The target is the 23S rRNA (guanosine(2251)-2'-O)-methyltransferase RlmB from Pseudomonadota.

Target sequence: MDYLGGIHAVKQLLSRYPKHVKFIWVVQRSQHSNWFSSACRQHDVPLSYVNKSDLDDLLPDIRHQGVVAEYTQLPTLGLEDLCAQSLQRSKTPCLLMLDRVQDPQNLGACLRSAAVFGVDGVIIPKDRAVGVTPTVLKVAVGAAAMVPVVRVANLTRAMRLLKAQGFWLYGTAETADQTITQADVDVPIVWVMGNESKGLGHQVEQHCDVMYRIDTTGFSTLNIATSAGIVLHTTFSMRGTSR

Starting minibinder: REDLSEDEVRARFRELMERVRAAKSRAELLEIAGIGMSLFRDYVEREDAFFGELHRLRRAILRRLRKQ

Predicted starting complex, target first:
């Protein structure tokens, strides 16, 4: 059993995965109580009114905003299903692929950025990658329920499949000739990012269509989660000004 | 559905490369990319099949799309 707090996050969980929601707690006199009462009736989900202290005791590390859902593990999503769902929702989906990211704080922060900027999914290797641990959930704050994480056995095979589905694979490297602002963002994109000290594996880099850099003063390298936030924000911003 | 020989698929990729050179718009370049993707998709289960051809085509397209 997992718990999700927050008005917006719980509304989205209930809307997208109502059959996985087992219980919802709402603080007494919440201005959102009518919405949750109605939605819970519609989806046959038990709801209870509680004191704020009850939620604080249940979820001491989570900003719940007066609402908590108890839910079962969400469906595992395969790569082909992610591609199909993403392309159904948008002509220009955006995915994030992470090579050799093992620090749960970095993964959690990447998931948070992915949720904030509307990324359709995050792809990680099954081996030598951190899973969705308690630390990742804590850092991600509801984002892990909203952004699919797809685990693949082999990144290069996944990259070939993504190309076949119409995605353009943009890698990042400090030494790249082009900056991220030069990327064509009006296509389906996979941003491919690696460990900040070791970068992308050789075969992963070879499967990228093009490499881009983040322009900096050159003082030092950026943390992978910071780099992901910059890349995803830049993509989001460029799409907002381009038609 | 017609099964193409490897030489016929390579000839189609070469033809696409010529179309990249002649293309006059982003829309034309993306259409060419879509055709190349469809050719590659028909053979993606063959490990050695046409990855190099698709890679070269997409890089040529990206070079044409480069902002100056």
């Amino acid at each position: 059993m997992d718990y999700l707090g927050g008005i917006h996050a719980v509304k989205q969980l209930l809307s997208r995965y109502p059959k996985h929601v087992k219980f919802i707690w709402v603080v007494q006199r919440s201005q959102h109580s009518n919405w949750f009462s109605s939605a819970c009736r519609q989806h046959d989900v038990p709801l209870s009114y509680v004191n704020k202290s009850d939620l604080d005791d249940l979820l001491p590390d989570i900003r719940h905003q007066g609402v908590v859902a108890e839910y079962t593990q969400l469906p595992t999503l395969g790569l082909e299903d992610l591609c199909a769902q993403s392309l159904q929702r948008s002509k220009t989906p955006c995915l994030l692929m992470l090579d050799r990211v093992q620090d749960p704080q970095n993964l959690g922060a990447c998931l948070r950025s992915a949720a904030v900027f509307g990324v359709d999914g995050v792809i990680i290797p099954k081996d030598r990658a951190v899973g969705v641990t308690p630390t990742v959930l804590k850092v991600a704050v509801g984002a892990a329920a909203m952004v699919p994480v797809v685990r693949v056995a082999n990144l290069t095979r996944a990259m070939r499949l993504l190309k076949a589905q119409g995605f353009w694979l943009y890698g990042t490297a400090e030494t790249a000739d082009q900056t991220i602002t030069q990327a064509d963002v009006d296509v389906p994109i996979v941003w491919v990012m690696g460990n900040e000290s070791k970068g992308l594996g050789h075969q992963v880099e070879q499967h990228c269509d093009v490499m881009y850099r983040i322009d900096t003063t050159g003082f030092s390298t950026l943390n992978i989660a910071t780099s992901a936030g910059i890349v995803l924000h830049t993509t989001f911003s460029m799409r907002g000004t381009s038609r | 559905r017609e099964d193409l020989s490897e030489d016929e698929v390579r000839a189609r990729f070469r033809e696409l490369m010529e179309r990249v050179r002649a293309a006059k718009s982003r829309a034309e370049l993306l259409e060419i990319a879509g055709i190349g993707m469809s050719l590659f998709r028909d053979y993606v289960e063959r490990e050695d099949a046409f990855f190099g051809e698709l890679h070269r085509l997409r890089r040529a397209i990206l070079r044409r799309l480069r902002k100056q």

All structures and mutation effects described here are computed, not measured in the laboratory.

Round 1 makes V44I in the binder's second helix, and computed binding stays about level. The valine only grazes target R160, and the isoleucine variant cannot be placed on the target with confidence, so what its extra methyl group does is unclear. The starting design remains the running best.

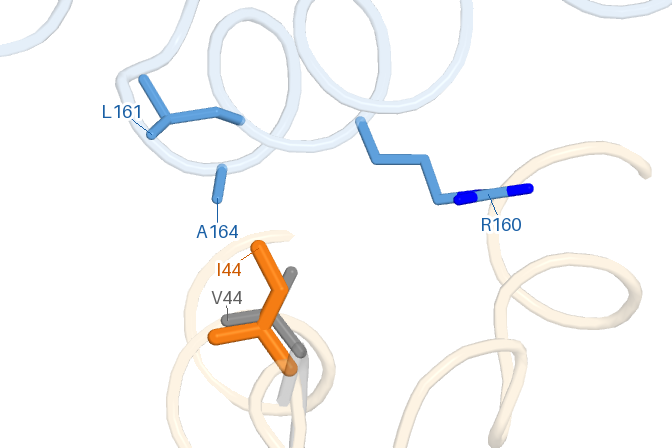
V44I beside target R160, L161 and A164, with the old side chain in gray, the new one in orange and target residues in blue. Here and below, any dashes link polar atoms that lie close in one sampled model; some don't hold up in repeat predictions, and the text doesn't count them.

Round 2 tries F40Y on the same helix, with no appreciable change in predicted binding. The phenylalanine rests against target R160 and A164, whereas the tyrosine keeps only A164. Its added hydroxyl finds no hydrogen bond to the target in this model, and F40 stays.

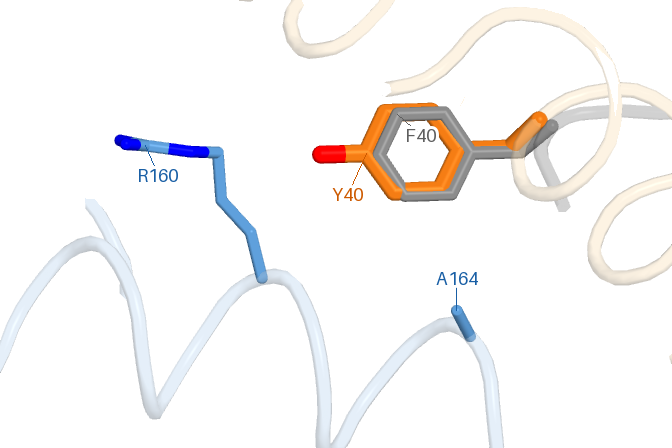
F40Y with target R160 and A164.

In round 3, R26E in helix 2 is predicted to impair binding. The arginine forms a salt bridge with target D184 and a hydrogen bond to the backbone of target D186. The variant has no reliable placement, but glutamate would bring a negative charge toward two aspartates and could not donate that hydrogen bond, which probably explains the loss. R26 is retained.

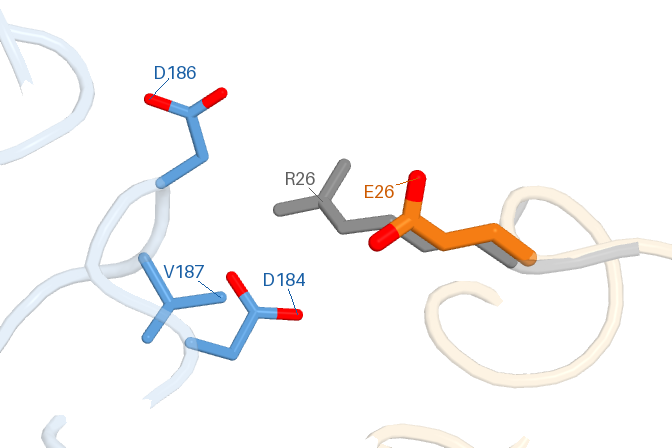
R26E overlaid on the earlier design's pose, near target D184, D186 and V187.

Round 4 introduces L54D in helix 3, and computed binding goes up sharply. The leucine lies against target K163, while the aspartate hardly reaches it. Binder F40 also loses its contact with target A164, and binder F51 those with target R160 and K163, so the contacts alone do not explain the gain. One possibility is that a negative charge suits the neighbouring lysine, since charges attract without close packing. The L54D design becomes the running best.

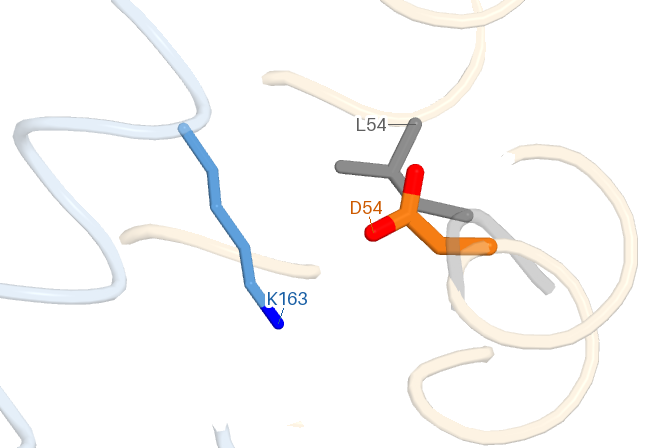
L54D next to target K163.

Round 5 tests R58W in helix 3, which is predicted to impair binding severely. Although it sits near the like charge of target K163, the arginine does several jobs: it lies against target K163, W168 and D209, donates a hydrogen bond to the backbone of target F167, and forms a salt bridge with D209. The tryptophan variant yields no trustworthy pose. A rigid, neutral ring presumably cannot combine these polar and packing roles, and the mutation is dropped.

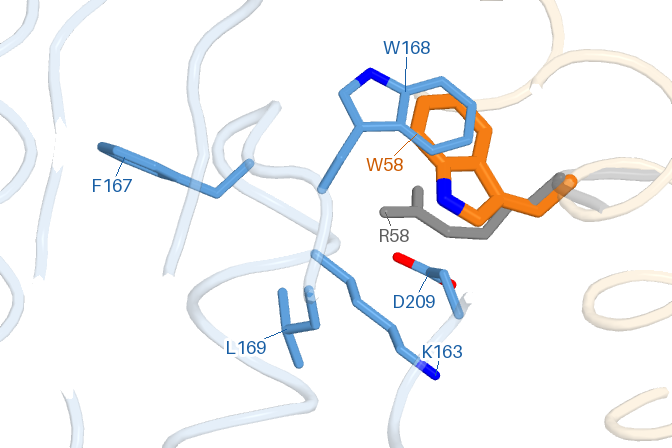
R58W superimposed on the earlier design's pose, among target K163, F167, W168, L169 and D209.

With F51H in round 6, computed binding goes down. The phenylalanine, in helix 3, leans on target H207, while the histidine holds no lasting contact with the target. The smaller, more polar ring probably covers this spot less well, so the running best keeps F51.

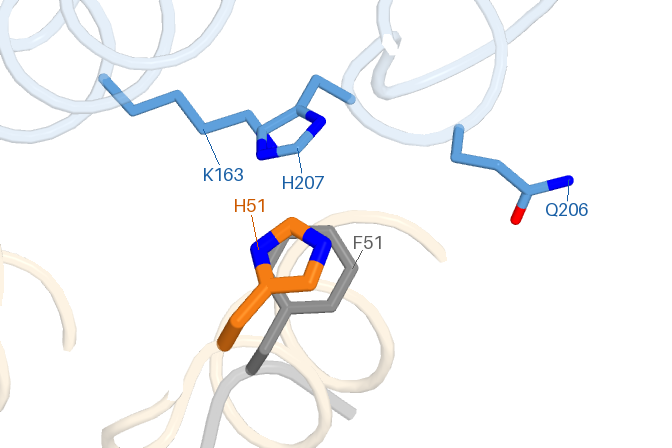
F51H with target K163, Q206 and H207.

Round 7 makes R58D, and computed binding falls steeply. The variant's position on the target is uncertain, so the explanation rests on chemistry. Aspartate is much shorter than arginine, cannot donate the hydrogen bond to target F167, and would be expected to repel target D209 where arginine pairs with it. R58 stays.

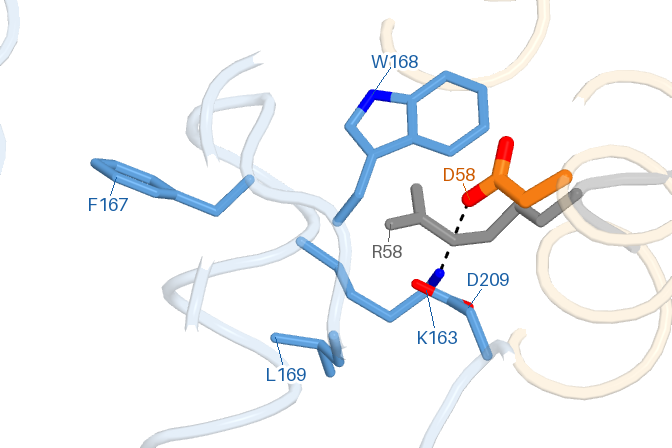
R58D among target K163, F167, W168, L169 and D209.

Round 8 places L62K in helix 3 and is predicted to impair binding greatly. The leucine nestles against target W168, Y170, D209 and V210, a largely aromatic and aliphatic patch. No dependable pose emerges for the lysine variant. Even with D209 nearby, burying a charge on this surface probably costs more than it returns, and L62 is kept.

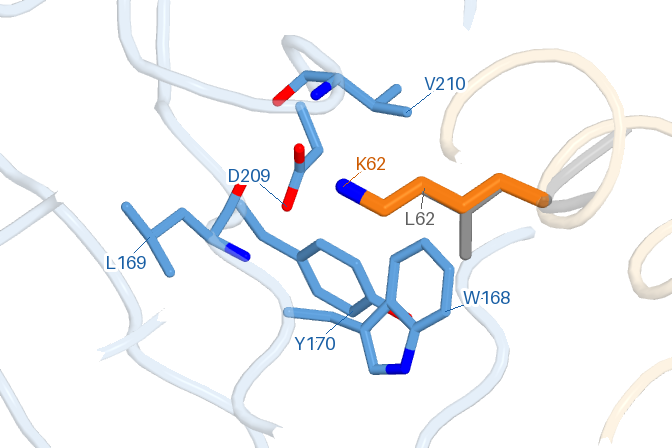
L62K laid over the earlier design's pose, with target W168, L169, Y170, D209 and V210.

In round 9, A33L in helix 2 sends computed binding far down. The alanine's methyl group sits against target W168, and the leucine variant cannot be positioned reliably. The likely reason is space: where a helix approaches a tryptophan this closely, a larger side chain can push the surfaces apart even though it is hydrophobic. A33 remains.

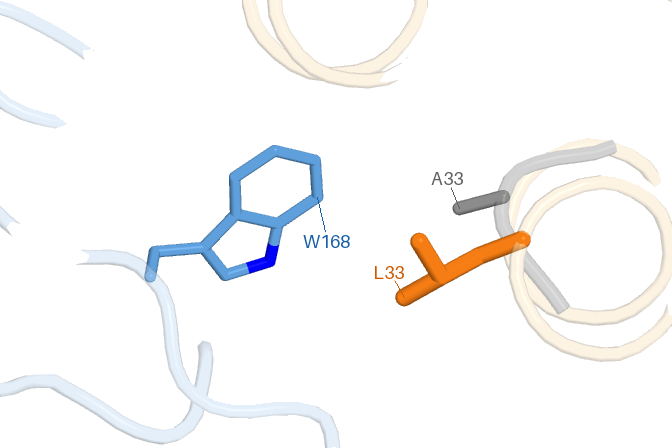
A33L beside target W168.

Round 10 brings M37L, also in helix 2, which is predicted to improve binding. The methionine touches target A164 and G166, and the leucine only A164. Near the binder's C terminus, K67 gains contacts with target D184 and M238. Leucine is less flexible than methionine and may seat the binder a little differently, though the local contacts do not establish a cause. The running best now carries L54D and M37L.

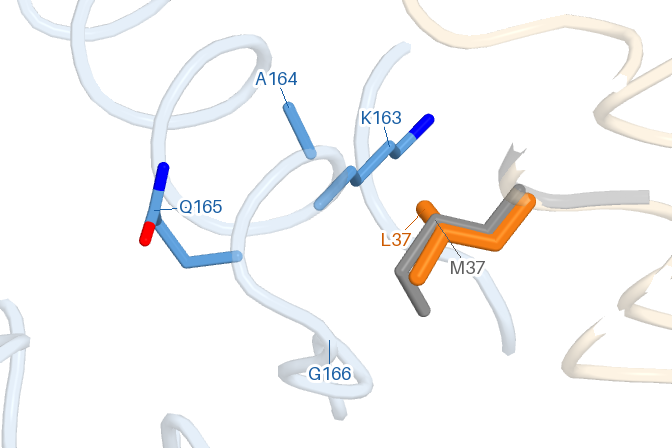
M37L with target K163, A164, Q165 and G166.

Round 11 tries R58E, and computed binding drops by a wide margin. The variant has no convincing placement. Glutamate reaches farther than aspartate, but it too would face target D209 with a like charge and offer no donor to the backbone of target F167. Since neutral tryptophan also fares badly, repulsion is unlikely to be the whole story. The arginine is retained.

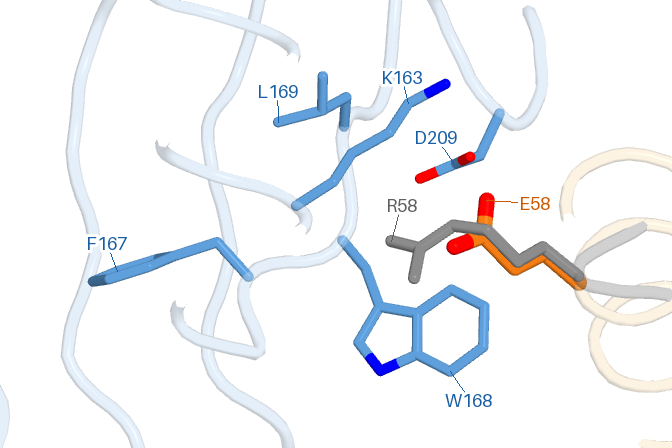
R58E set onto the earlier design's pose, near target K163, F167, W168, L169 and D209.

Round 12 applies F40Y to the current running best, and computed binding rises strongly. In this background the phenylalanine has no stable contact with the target. The tyrosine hydrogen-bonds to the backbone of target R160 and lies along target R160, K163 and A164. Binder R41 also gains a hydrogen bond to the backbone of target A164, and binder E45 comes to rest on target R160.

Tyrosine's hydroxyl plausibly anchors the ring against this target helix. The same mutation makes no real difference in round 2, so its value appears to depend on L54D, M37L or both. A mutation judged in one background can deserve another look in the next. F40Y joins the running best.

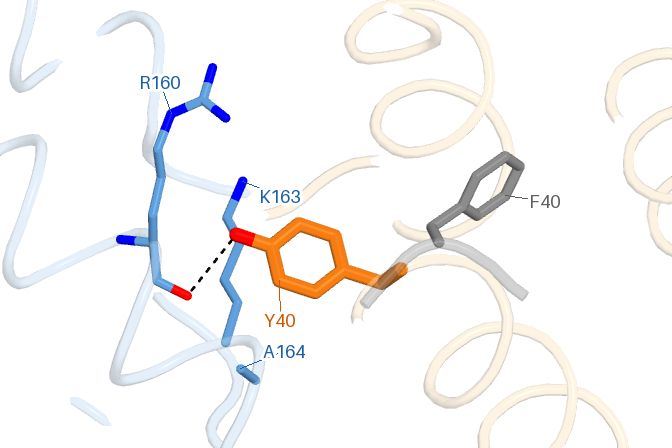
F40Y with target R160, K163 and A164.

In round 13, R59E in helix 3 is predicted to impair binding heavily. The arginine only brushes target D209 and V210, and the glutamate only D209, so the contacts say little about a loss this large. Charge may matter more, since the mutation trades a positive group for a negative one beside the target's aspartate. R59 stays.

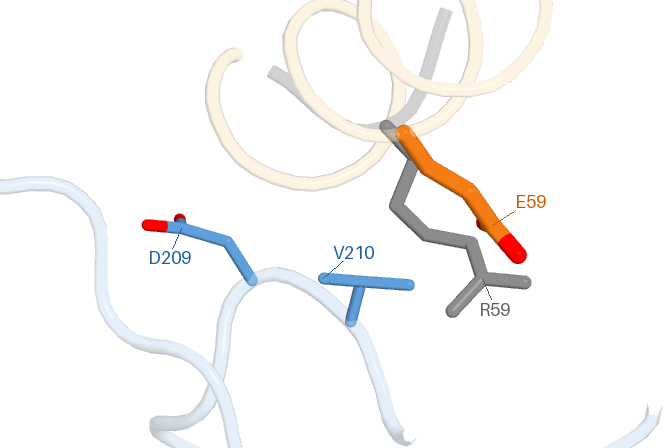
R59E near target D209 and V210.

Round 14 makes R58V, and computed binding goes down sharply. No pose can be trusted for this variant, but a short, nonpolar valine could make neither the salt bridge to target D209 nor the hydrogen bond to target F167. Aromatic, acidic and small aliphatic replacements all do far worse than arginine, which suggests that its reach, positive charge and hydrogen bonding matter together. The running best is unchanged.

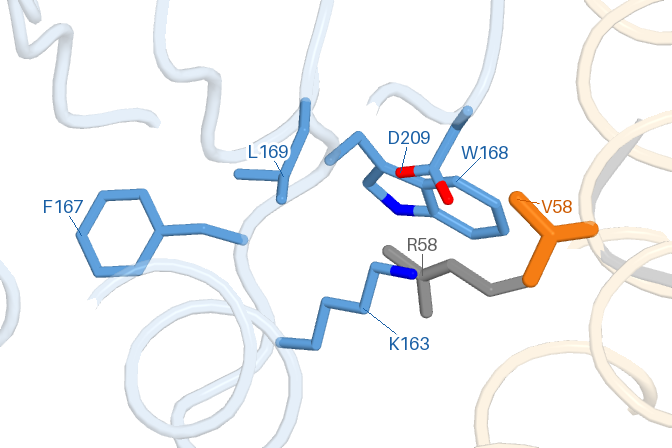
R58V overlaid on the earlier design's pose, with target K163, F167, W168, L169 and D209.

Round 15 tests Y40D, which is predicted to impair binding greatly. The tyrosine's hydrogen bond and its packing along target R160, K163 and A164 disappear, and the aspartate finds no consistent partner. Binder L37 and R41 also let go of target A164. New contacts appear between binder R26 and target D186, binder L30 and target W168, and the binder's Y43 backbone and target R160, but they evidently do not compensate. Helix 2 seems to shift without the ring, and Y40 is kept.

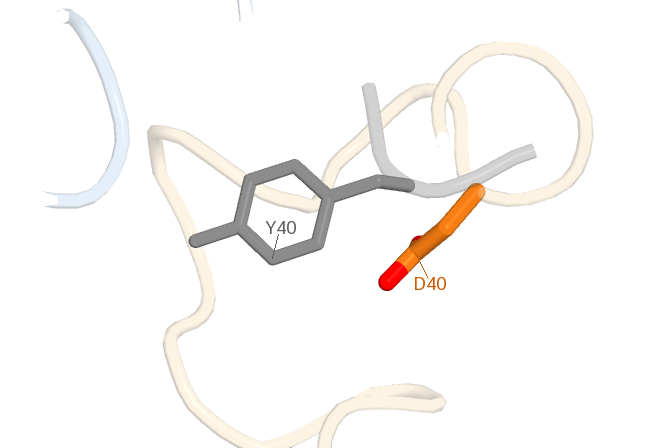
Y40D with the old binder laid onto the new pose and no target residue close enough to be drawn.

The best design overall carries M37L, F40Y and L54D. It is predicted to bind far better than the starting design, and its interface is modelled with confidence.

Final sequence: REDLSEDEVRARFRELMERVRAAKSRAELLEIAGIGLSLYRDYVEREDAFFGEDHRLRRAILRRLRKQ

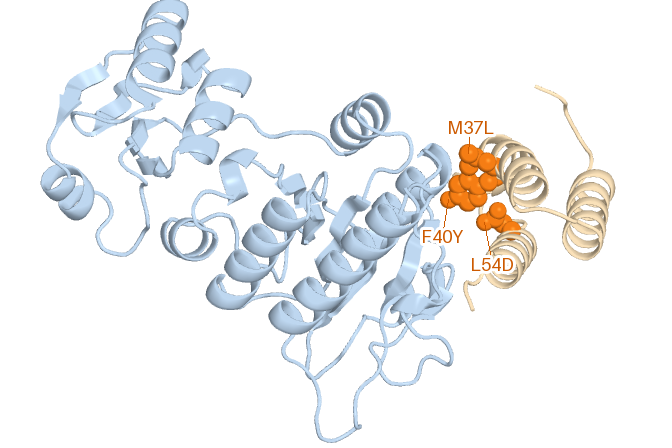
The whole final complex, with the target in pale blue, the binder in pale orange and the side chains that differ from the start as orange spheres.

The predictions favor a binder that covers target W168 and its neighbours Y170 and V210 with closely fitting nonpolar side chains. That means a small alanine at binder position 33 and a leucine at 62, with binder I61 alongside, although that residue is untested. Arginines secure the acidic residues around this patch: binder R58 pairs with target D209 and bonds to the F167 backbone, while binder R26 pairs with target D184 and bonds to the D186 backbone. Arginine is also strongly preferred to glutamate at binder position 59, despite its slight contact.

Along the target helix bearing R160, K163 and A164, the predictions favor leucine at binder position 37, aspartate at 54 and, with those two in place, a tyrosine at 40 that can both pack and hydrogen-bond. Phenylalanine at binder position 51 suits target H207 better than histidine does. The changes to avoid in the binder, as far as these predictions go, are acidic residues at 26, 40, 58 or 59, trading R58 for a hydrophobic residue, a lysine at 62 and extra bulk at 33.